# Designing a minibinder against an Amycolatopsis PIN domain-containing protein

The target is a PIN domain-containing protein from Amycolatopsis.

Target sequence: MILVADASFATKVLLEEEGTDIALSWWNEESAIWCAPSIVEVEVEAVLAVRQRRDPKVFGRHRHKLASTTWANMLDGFVLHTIDREVAHLASRLIRDHGPLRGADACYLAVAAQLLEEGPGTEVVLGSFDQQQRRAASAAGIPLTALSPPRSTEGPS

Starting minibinder sequence: MSLEELLERREEQIEEFFEDAEEFLEGIMKEVAEARKSGEDEEDDEDLLEEALAEASSMAKAFSRGQIRRIIRAARRR

Co-folded model of the target and the binder:
């Protein structure tokens, strides 16, 4: 099974917040392959920087440094996809057909759509907590993460 | 990359994570010590420490699984 994870989904694995239990269940699922467009590296780092700037008493430089080290380690486990002309073209079509969507968000959908097309027998799901992105994915026929572990009834970590 | 180089790289990543975690926890302990000097509520100090430990634990889980996933991915390549 392939999970295309957006920055919000990856951040919930990295930081303890609402929805972390769901994101961690996917991270602990050993059969799940985590994919994302390569921009996910920059997007998560940007989230960390904003957290520190917005609330340095809660998310200070030491917490930020630890999170960045953890994120670099997580990222090595991802299969990253280049945002080439083909991905960008597909992302543009998704925005036109199912917008509104931010450009970066559409790239995650484009990668998921591309993977579904390349492997018709391969399960692909989009991991996102963003309602707008989830609506666009559903409209485009891209499967979404459930609130529980993958179809297997047994998935211990 | 040789197996020895791969293992050295993983050892370095593990050492860096623990150093960063230590710096994070030391920072929290310093904040608690300063709060006690100013006479702040002990209940707030316990909540701060508990939250910091939960966060460090959560990141340790993510880090550990990241190392496991790298091993599994490497074993599956042909």
């Amino acid at each position: 099974m392939i999970l295309v994870a957006d920055a919000s989904f990856a951040t919930k694995v990295l930081l303890e917040e609402e929805g972390t239990d769901i994101a961690l269940s996917w991270w602990n699922e050993e059969s799940a392959i985590w994919c994302a467009p390569s921009i996910v590296e920059v997007e998560v780092e940007a989230v960390l920087a904003v957290r520190q700037r917005r609330d340095p008493k809660v998310f200070g430089r030491h917490r930020h440094k630890l999170a960045s080290t953890t994120w670099a380690n997580m990222l090595d486990g991802f299969v990253l996809h280049t945002i080439d002309r083909e991905v960008a073209h597909l992302a543009s079509r998704l925005i036109r057909d199912h917008g509104p969507l931010r450009g970066a968000d559409a790239c995650y959908l484009a990668v998921a759509a591309q993977l579904l097309e390349e492997g018709p027998g391969t399960e692909v799901v989009l991991g996102s907590f963003d309602q707008q992105q989830r609506r666009a994915a559903s409209a485009a026929g891209i499967p979404l993460t459930a609130l529980s572990p993958p179809r297997s009834t047994e998935g211990p970590s | 990359m040789s197996l020895e180089e791969l293992l050295e790289r993983r050892e370095e990543q593990i050492e860096e994570f623990f150093e960063d975690a230590e710096e994070f926890l030391e920072g929290i302990m310093k904040e608690v010590a300063e709060a006690r000097k100013s006479g702040e509520d002990e209940e707030d100090d316990e909540d701060l420490l508990e939250e910091a430990l939960a966060e460090a634990s959560s990141m340790a889980k993510a880090f550990s699984r990241g190392q496991i996933r790298r091993i599994i991915r490497a074993a599956r390549r042909r």

Every structure and binding effect described here is a computational prediction, and none is a laboratory measurement.

## Candidate 1

Q: Is the binder substitution D20M likely to be harmful to binding?

A: Yes, it is predicted to be harmful. The substitution trades a short, acidic side chain on the binder's first helix for a flexible, hydrophobic one. Neither version has a reliable placement on the target, so contacts cannot explain the drop. The starting design remains the reference, the best design so far.

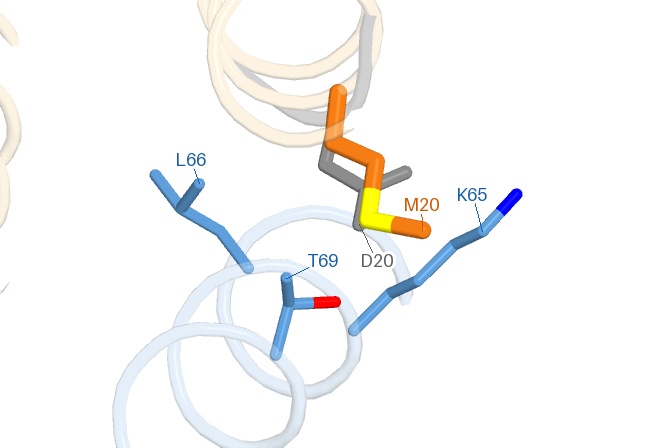
D20M near target K65, L66 and T69, with the old side chain in gray, the new one in orange and target residues in blue. The close-ups each come from a single predicted structure, whose polar contacts are dashed; the discussion ignores those that don't recur across predictions.

## Candidate 2

Q: Does combining S58D and R65A weaken or strengthen the binder's predicted association with the target?

A: It does neither, according to the prediction. The second helix gains a negative charge and loses a positive one, but the binding arrangement stays uncertain, leaving no contacts to interpret. Neither substitution is kept.

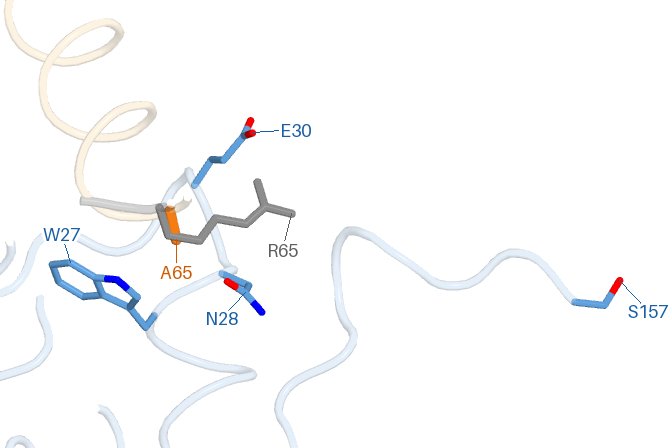
R65A with target W27, N28 and E30.

## Candidate 3

Q: Following M59W, how does the binder compare with the reference?

A: It is predicted to bind worse. Tryptophan is bulkier and more rigid than the methionine it replaces on the second helix. It may be harder to accommodate, but that is a guess while neither design docks convincingly. M59 stays.

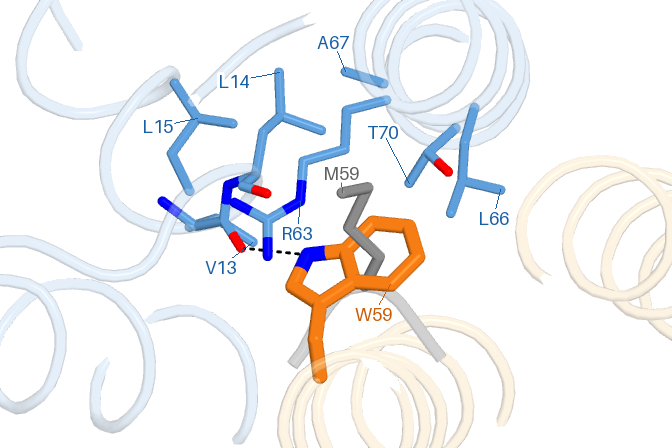
M59W with target L14, R63, L66, A67 and T70.

## Candidate 4

Q: Is the E55I, R69N variant expected to bind less well than the reference?

A: No, better binding is predicted. A credible complex now appears, in which the binder's I55 rests against target R63 and its N69 only grazes target W27, both from the second helix.

Arginine has a hydrocarbon stem beneath its charged tip, which plausibly suits isoleucine as a packing partner. The substitutions arrive together, however, so neither can take the credit alone. Both carry forward into the new reference.

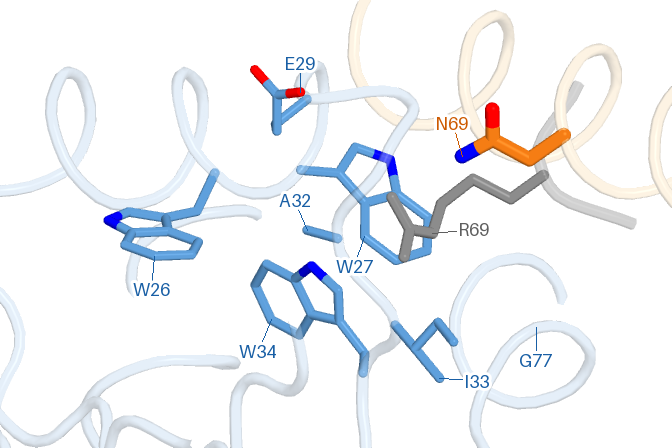
R69N with target W27, A32, I33 and G77.

## Candidate 5

Q: Are E23I, M59A and F63R together likely to be harmful to binding?

A: Yes, a large loss is predicted. In the reference, E23 on the binder's first helix forms a salt bridge with target K65. On the second helix, M59 packs against target L66 and A67, while F63 lies against target T70 and N73 and makes a backbone hydrogen bond with the latter.

The variant has no dependable placement. Removing the acid, shortening the methionine or charging the aromatic site could each contribute. The reference is unchanged.

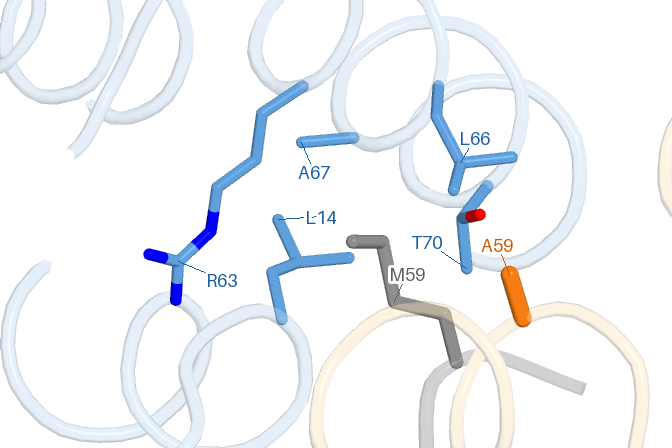
M59A, overlaid on the earlier design's pose, with target L14, L66, A67 and T70.

## Candidate 6

Q: Does the F17N, F24H variant weaken or strengthen the modelled association?

A: It greatly weakens the predicted association. Both phenylalanines sit on the binder's first helix, where F17 touches target L66 and F24 nestles against target H62, R63 and L66. With smaller, more polar replacements, the complex becomes uncertain. Poorer hydrophobic cover for that leucine is a reasonable explanation, and both phenylalanines stay.

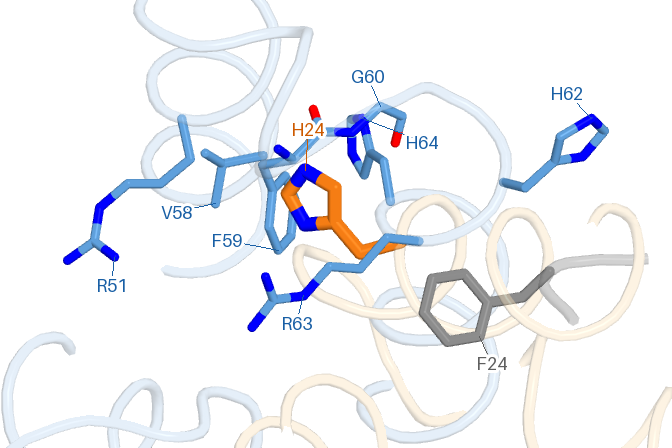
F24H, overlaid on the earlier design's pose, with target F59, H62 and R63.

## Candidate 7

Q: Following F17L alone, how does the binder compare with the reference?

A: It is predicted to bind far worse. Leucine preserves the hydrophobic character of the binder residue facing target L66, yet the model can no longer place the binder with confidence. This suggests that hydrophobicity is not enough here, and that the size or flat shape of the ring matters. F17 is retained.

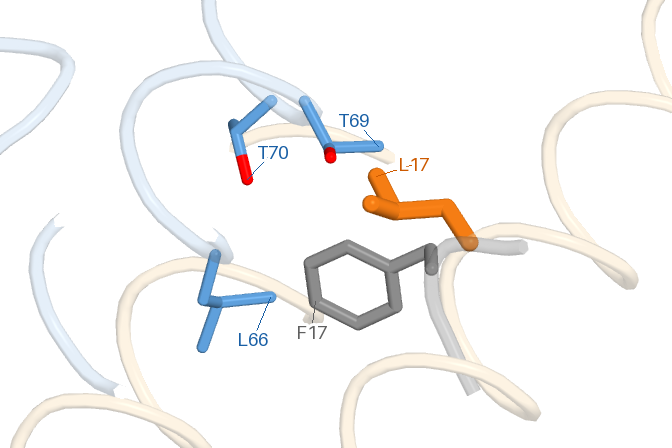
F17L with target L66, T69 and T70.

## Candidate 8

Q: Is the E16K, E23Q variant predicted to bind less well than the reference?

A: Yes, much weaker binding is predicted. On the binder's first helix, E16 leans on target T69 and E23 pairs with target K65. One substitution reverses a charge and the other neutralizes one, and no well-defined complex remains. A less acidic helix may be a poorer partner for the target's lysine, though the two effects cannot be separated. Both glutamates stay.

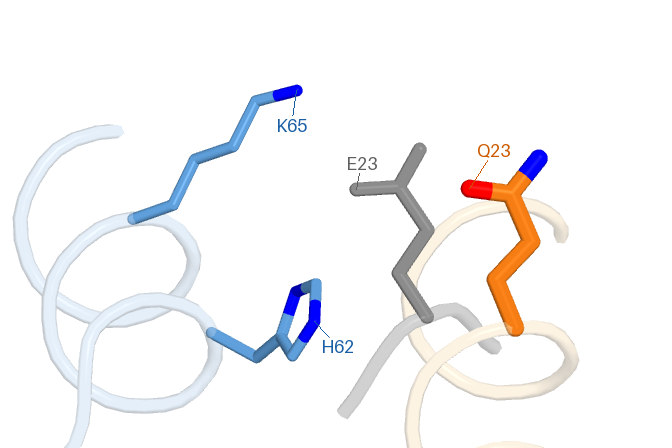
E23Q, overlaid on the earlier design's pose, with target H62 and K65.

## Candidate 9

Q: Is the combination of F17A, G66S and I72N likely to be harmful to binding?

A: Yes, it is predicted to be very harmful. Alanine removes the binder's ring from beside target L66. The other sites, on the second helix, make only glancing contact in the reference: G66 with target W27 and N73, and I72 with target E30.

The variant's position on the target is unresolved. Given candidate 7, losing F17 could be sufficient, so little can be concluded about its companions. None is kept.

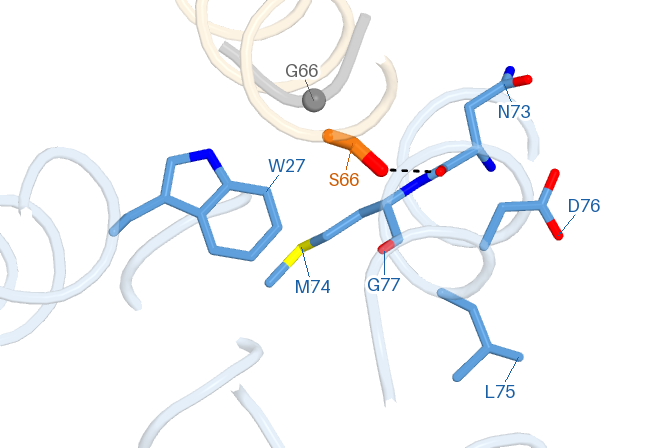
G66S with target W27, N73 and M74.

## Candidate 10

Q: Does pairing S2T with E15D weaken or strengthen the computed association?

A: It weakens it in the prediction. Neither S2, in the binder's opening loop, nor E15, on its first helix, touches the target consistently, yet the variant loses its reliable placement. Contacts do not explain this. Aspartate favors helices less than glutamate does, so an indirect effect is possible. The reference stands.

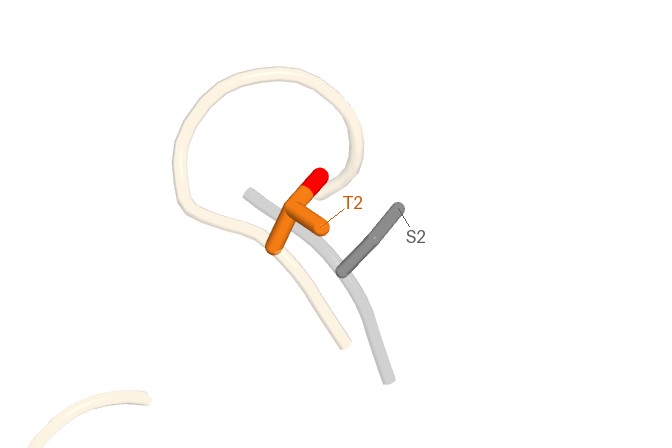
S2T, overlaid on the earlier design's pose, with no target residue close enough to draw.

## Candidate 11

Q: Following R70Q, how does the binder compare with the reference?

A: It is predicted to bind better. R70, on the binder's second helix, packs against target D76 without a salt bridge. Glutamine preserves that packing and adds hydrogen bonds to target N73, including to its backbone.

The shorter side chain ends in an amide that can both donate and accept hydrogen bonds, which seems to suit this site better than a positive charge. R70Q joins the reference.

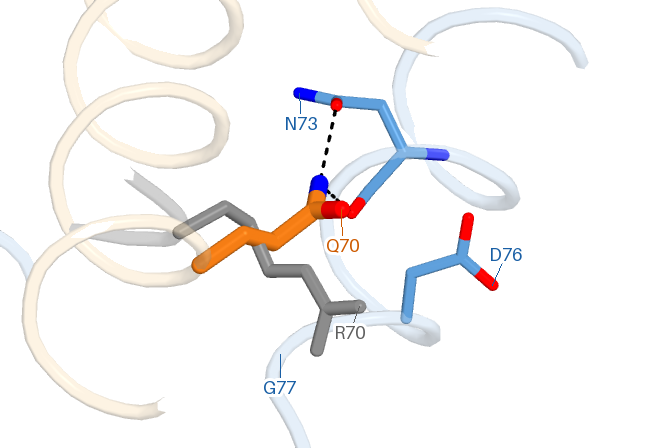
R70Q with target N73, D76 and G77.

## Candidate 12

Q: Is the F63M variant expected to bind less well than the reference?

A: Yes, weaker binding is predicted. Methionine still touches target N73, but gives up the phenylalanine's packing against target T70 and the backbone hydrogen bond with N73.

The effects spread along the binder's second helix. Its R65 loses a salt bridge to target E30, its Q67 loses a hydrogen bond to target N73, and its Q70 trades a bond to the target backbone at N73 for one at D76. The ring may help hold this helix in position, and F63 stays.

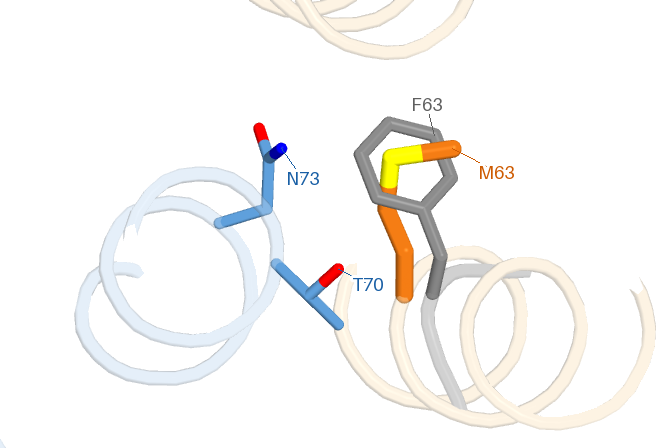
F63M with target T70 and N73.

## Candidate 13

Q: Are E16D, F17H and E23D together likely to be harmful to binding?

A: Yes, a steep decline is predicted. In the reference, these first-helix residues meet target T69, L66 and K65, respectively, whereas the variant has no trustworthy binding arrangement.

The aspartates keep their charge but have less reach, and histidine offers a smaller, more polar ring. The result fits a specific need for phenylalanine at binder position 17, although it does not isolate that substitution. All three are discarded.

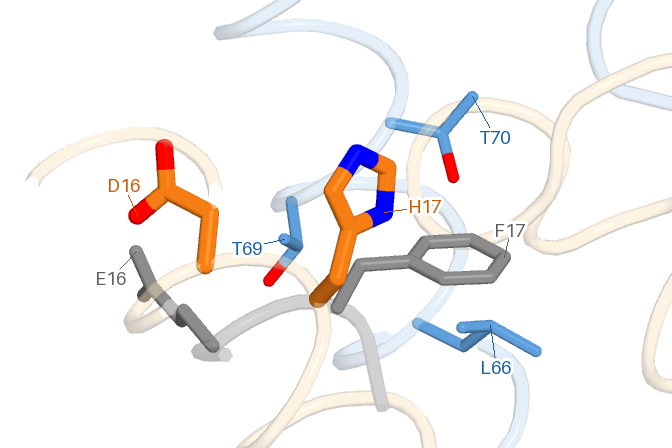
F17H and E16D, overlaid on the earlier design's pose, with target L66, T69 and T70.

## Candidate 14

Q: Does the I55K, F63V variant weaken or strengthen the predicted association?

A: It sharply weakens the modelled association. The binder's I55 normally packs against target R63, where a lysine could bring like charges together. Valine is much shorter than the binder's F63 and probably cannot span target T70 and N73. Either change might explain why the binder no longer settles into a clear position, and neither carries forward.

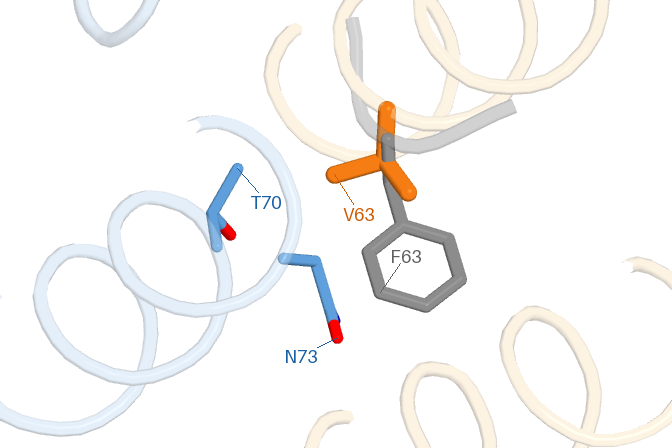
F63V with target T70 and N73.

## Candidate 15

Q: Following E23K, F24Y and F63M, how does the binder compare with the reference?

A: It is predicted to bind much worse. E23K replaces the binder's salt-bridge partner for target K65 with a like charge. F24Y adds a hydroxyl to the ring that lies against target H62, R63 and L66, and F63M again removes the ring beside target T70 and N73.

F63M alone still gave a defined complex and this variant does not, suggesting that one or both first-helix substitutions add to the damage. The reference holds.

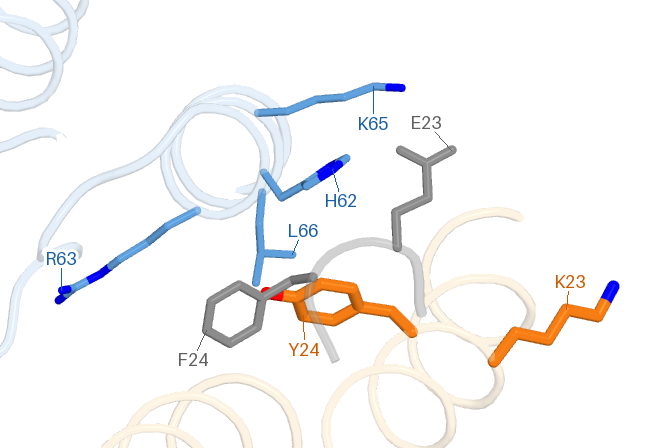
F24Y and E23K, overlaid on the earlier design's pose, with target H62, R63, K65 and L66.

## Candidate 16

Q: Is the A62L, R73A variant predicted to bind less well than the reference?

A: Yes, far weaker binding is expected. On the binder's second helix, A62 makes a backbone hydrogen bond with target W27, and R73 hydrogen-bonds to the target backbone at A32 and G77.

Leucine may crowd the close approach to W27, while alanine cannot replace arginine's side-chain bonds. The variant has no convincing placement to help distinguish these explanations, and it is set aside.

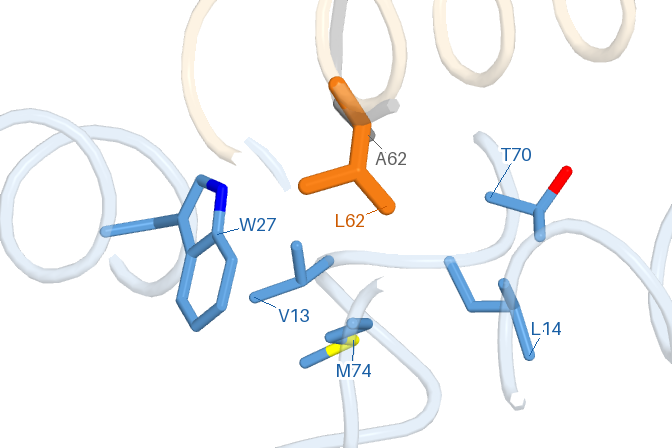
A62L with target L14, W27, T70 and M74.

## Candidate 17

Q: Are Q67L and R73K together likely to be harmful to binding?

A: No, they are predicted to be highly beneficial. The binder's Q67 packs against and hydrogen-bonds to target N73, which L67 merely brushes. Further along the second helix, K73 exchanges arginine's bonds to the target backbone at A32 and G77 for bonds at D76 and F78, and packs against target G77.

Elsewhere, binder M59 gains contact with target L14 and binder R76 with target I33, while binder S58 loses a hydrogen bond to target E16. The helix may be seating more favorably, with lysine's compact tip suiting the backbone carbonyls. Neither substitution is tested alone, and both enter the reference.

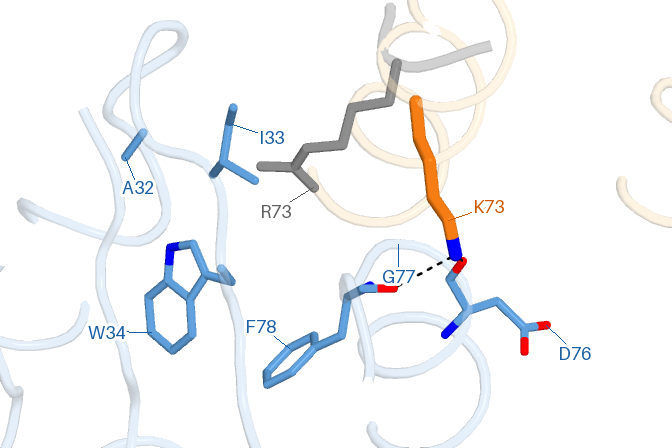
R73K with target A32, D76, G77 and F78.

## Candidate 18

Q: Does the R9K, G27S, I72K variant weaken or strengthen the modelled association?

A: It strengthens the predicted association. On the binder's first helix, K9 preserves arginine's salt bridge with target D76, and S27 touches target H62 where glycine had no consistent contact. On the second helix, isoleucine's faint contact with target E30 gives way to a hydrogen bond from K72 to that residue's backbone.

The added contacts at the edges of the interface plausibly help, though the gain belongs to the group. All three carry forward.

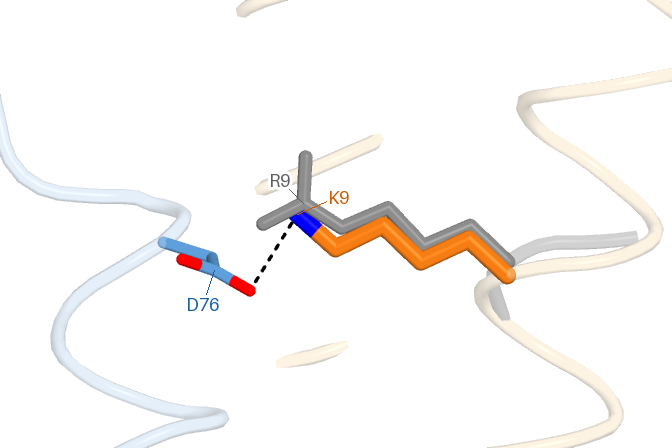
R9K with target D76.

## Candidate 19

Q: Following D20Y, F24H and L67V, how does the binder compare with the reference?

A: It is predicted to bind far worse. The binder's D20 packs against target K65 and L66, forms a salt bridge with K65 and hydrogen-bonds to target T69. Bulky, neutral tyrosine is unlikely to reproduce that network. F24H again makes the ring beside target H62, R63 and L66 more polar, while L67V alters only a marginal contact with target N73.

The complex becomes uncertain, with the first-helix substitutions the likelier causes. None is kept.

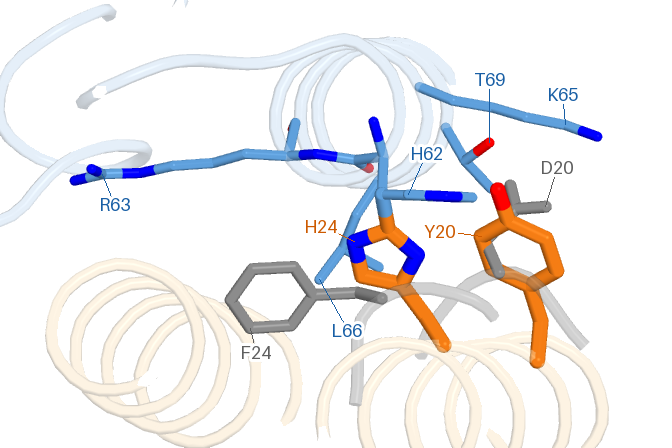
D20Y and F24H with target H62, R63, K65, L66 and T69.

## The final design

Candidate 18 is the best overall, carrying R9K, G27S, E55I, Q67L, R69N, R70Q, I72K and R73K. It has a confidently modelled interface and is predicted to bind far better than the starting design.

Final sequence: MSLEELLEKREEQIEEFFEDAEEFLESIMKEVAEARKSGEDEEDDEDLLEEALAIASSMAKAFSRGLINQIKKAARRR

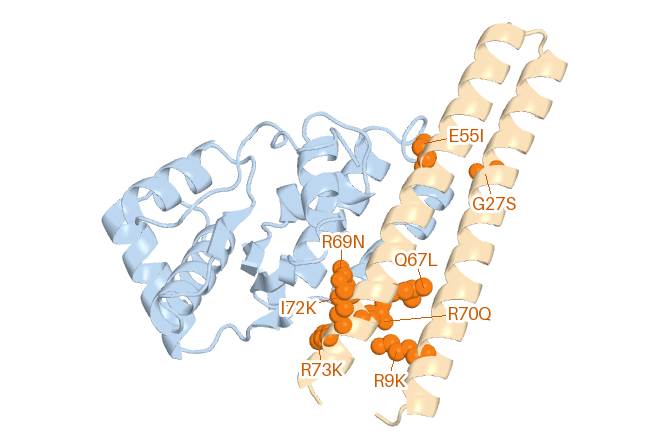
The whole final complex, with the target in pale blue, the binder in pale orange and side chains that differ from the start as orange spheres.

## What this target wants from a binder

The predictions favor a hydrophobic center gathered around target L66 and T70. Binder F17, F24 and M59 cover L66, with M59 also reaching target L14 and T70. Binder F63 lies across target T70 and N73, and I55 rests against target R63. Single substitutions support phenylalanine at binder positions 17 and 63, while the evidence for F24 and I55 comes from combinations.

Around that center, the predictions favor matched polar groups. Acidic D20 and E23 on the binder face target K65, binder E16 rests on target T69, and binder K9 and Q13 engage target D76. An amide at binder position 70 suits target N73, the only gain traced to a single substitution. Lysines at binder positions 72 and 73 reach the target backbone at E30, D76 and F78. Small binder residues, S27 and A62, sit beside target H62 and W27, respectively, while binder R65 and R76 pack against target W27 and I33.

The predictions argue against replacing the interface phenylalanines, even with other hydrophobic residues, and against tryptophan at binder position 59. More tentatively, they disfavor removing the acids facing target K65, placing a positive charge opposite target R63, enlarging binder position 62 or trimming binder position 73 to alanine.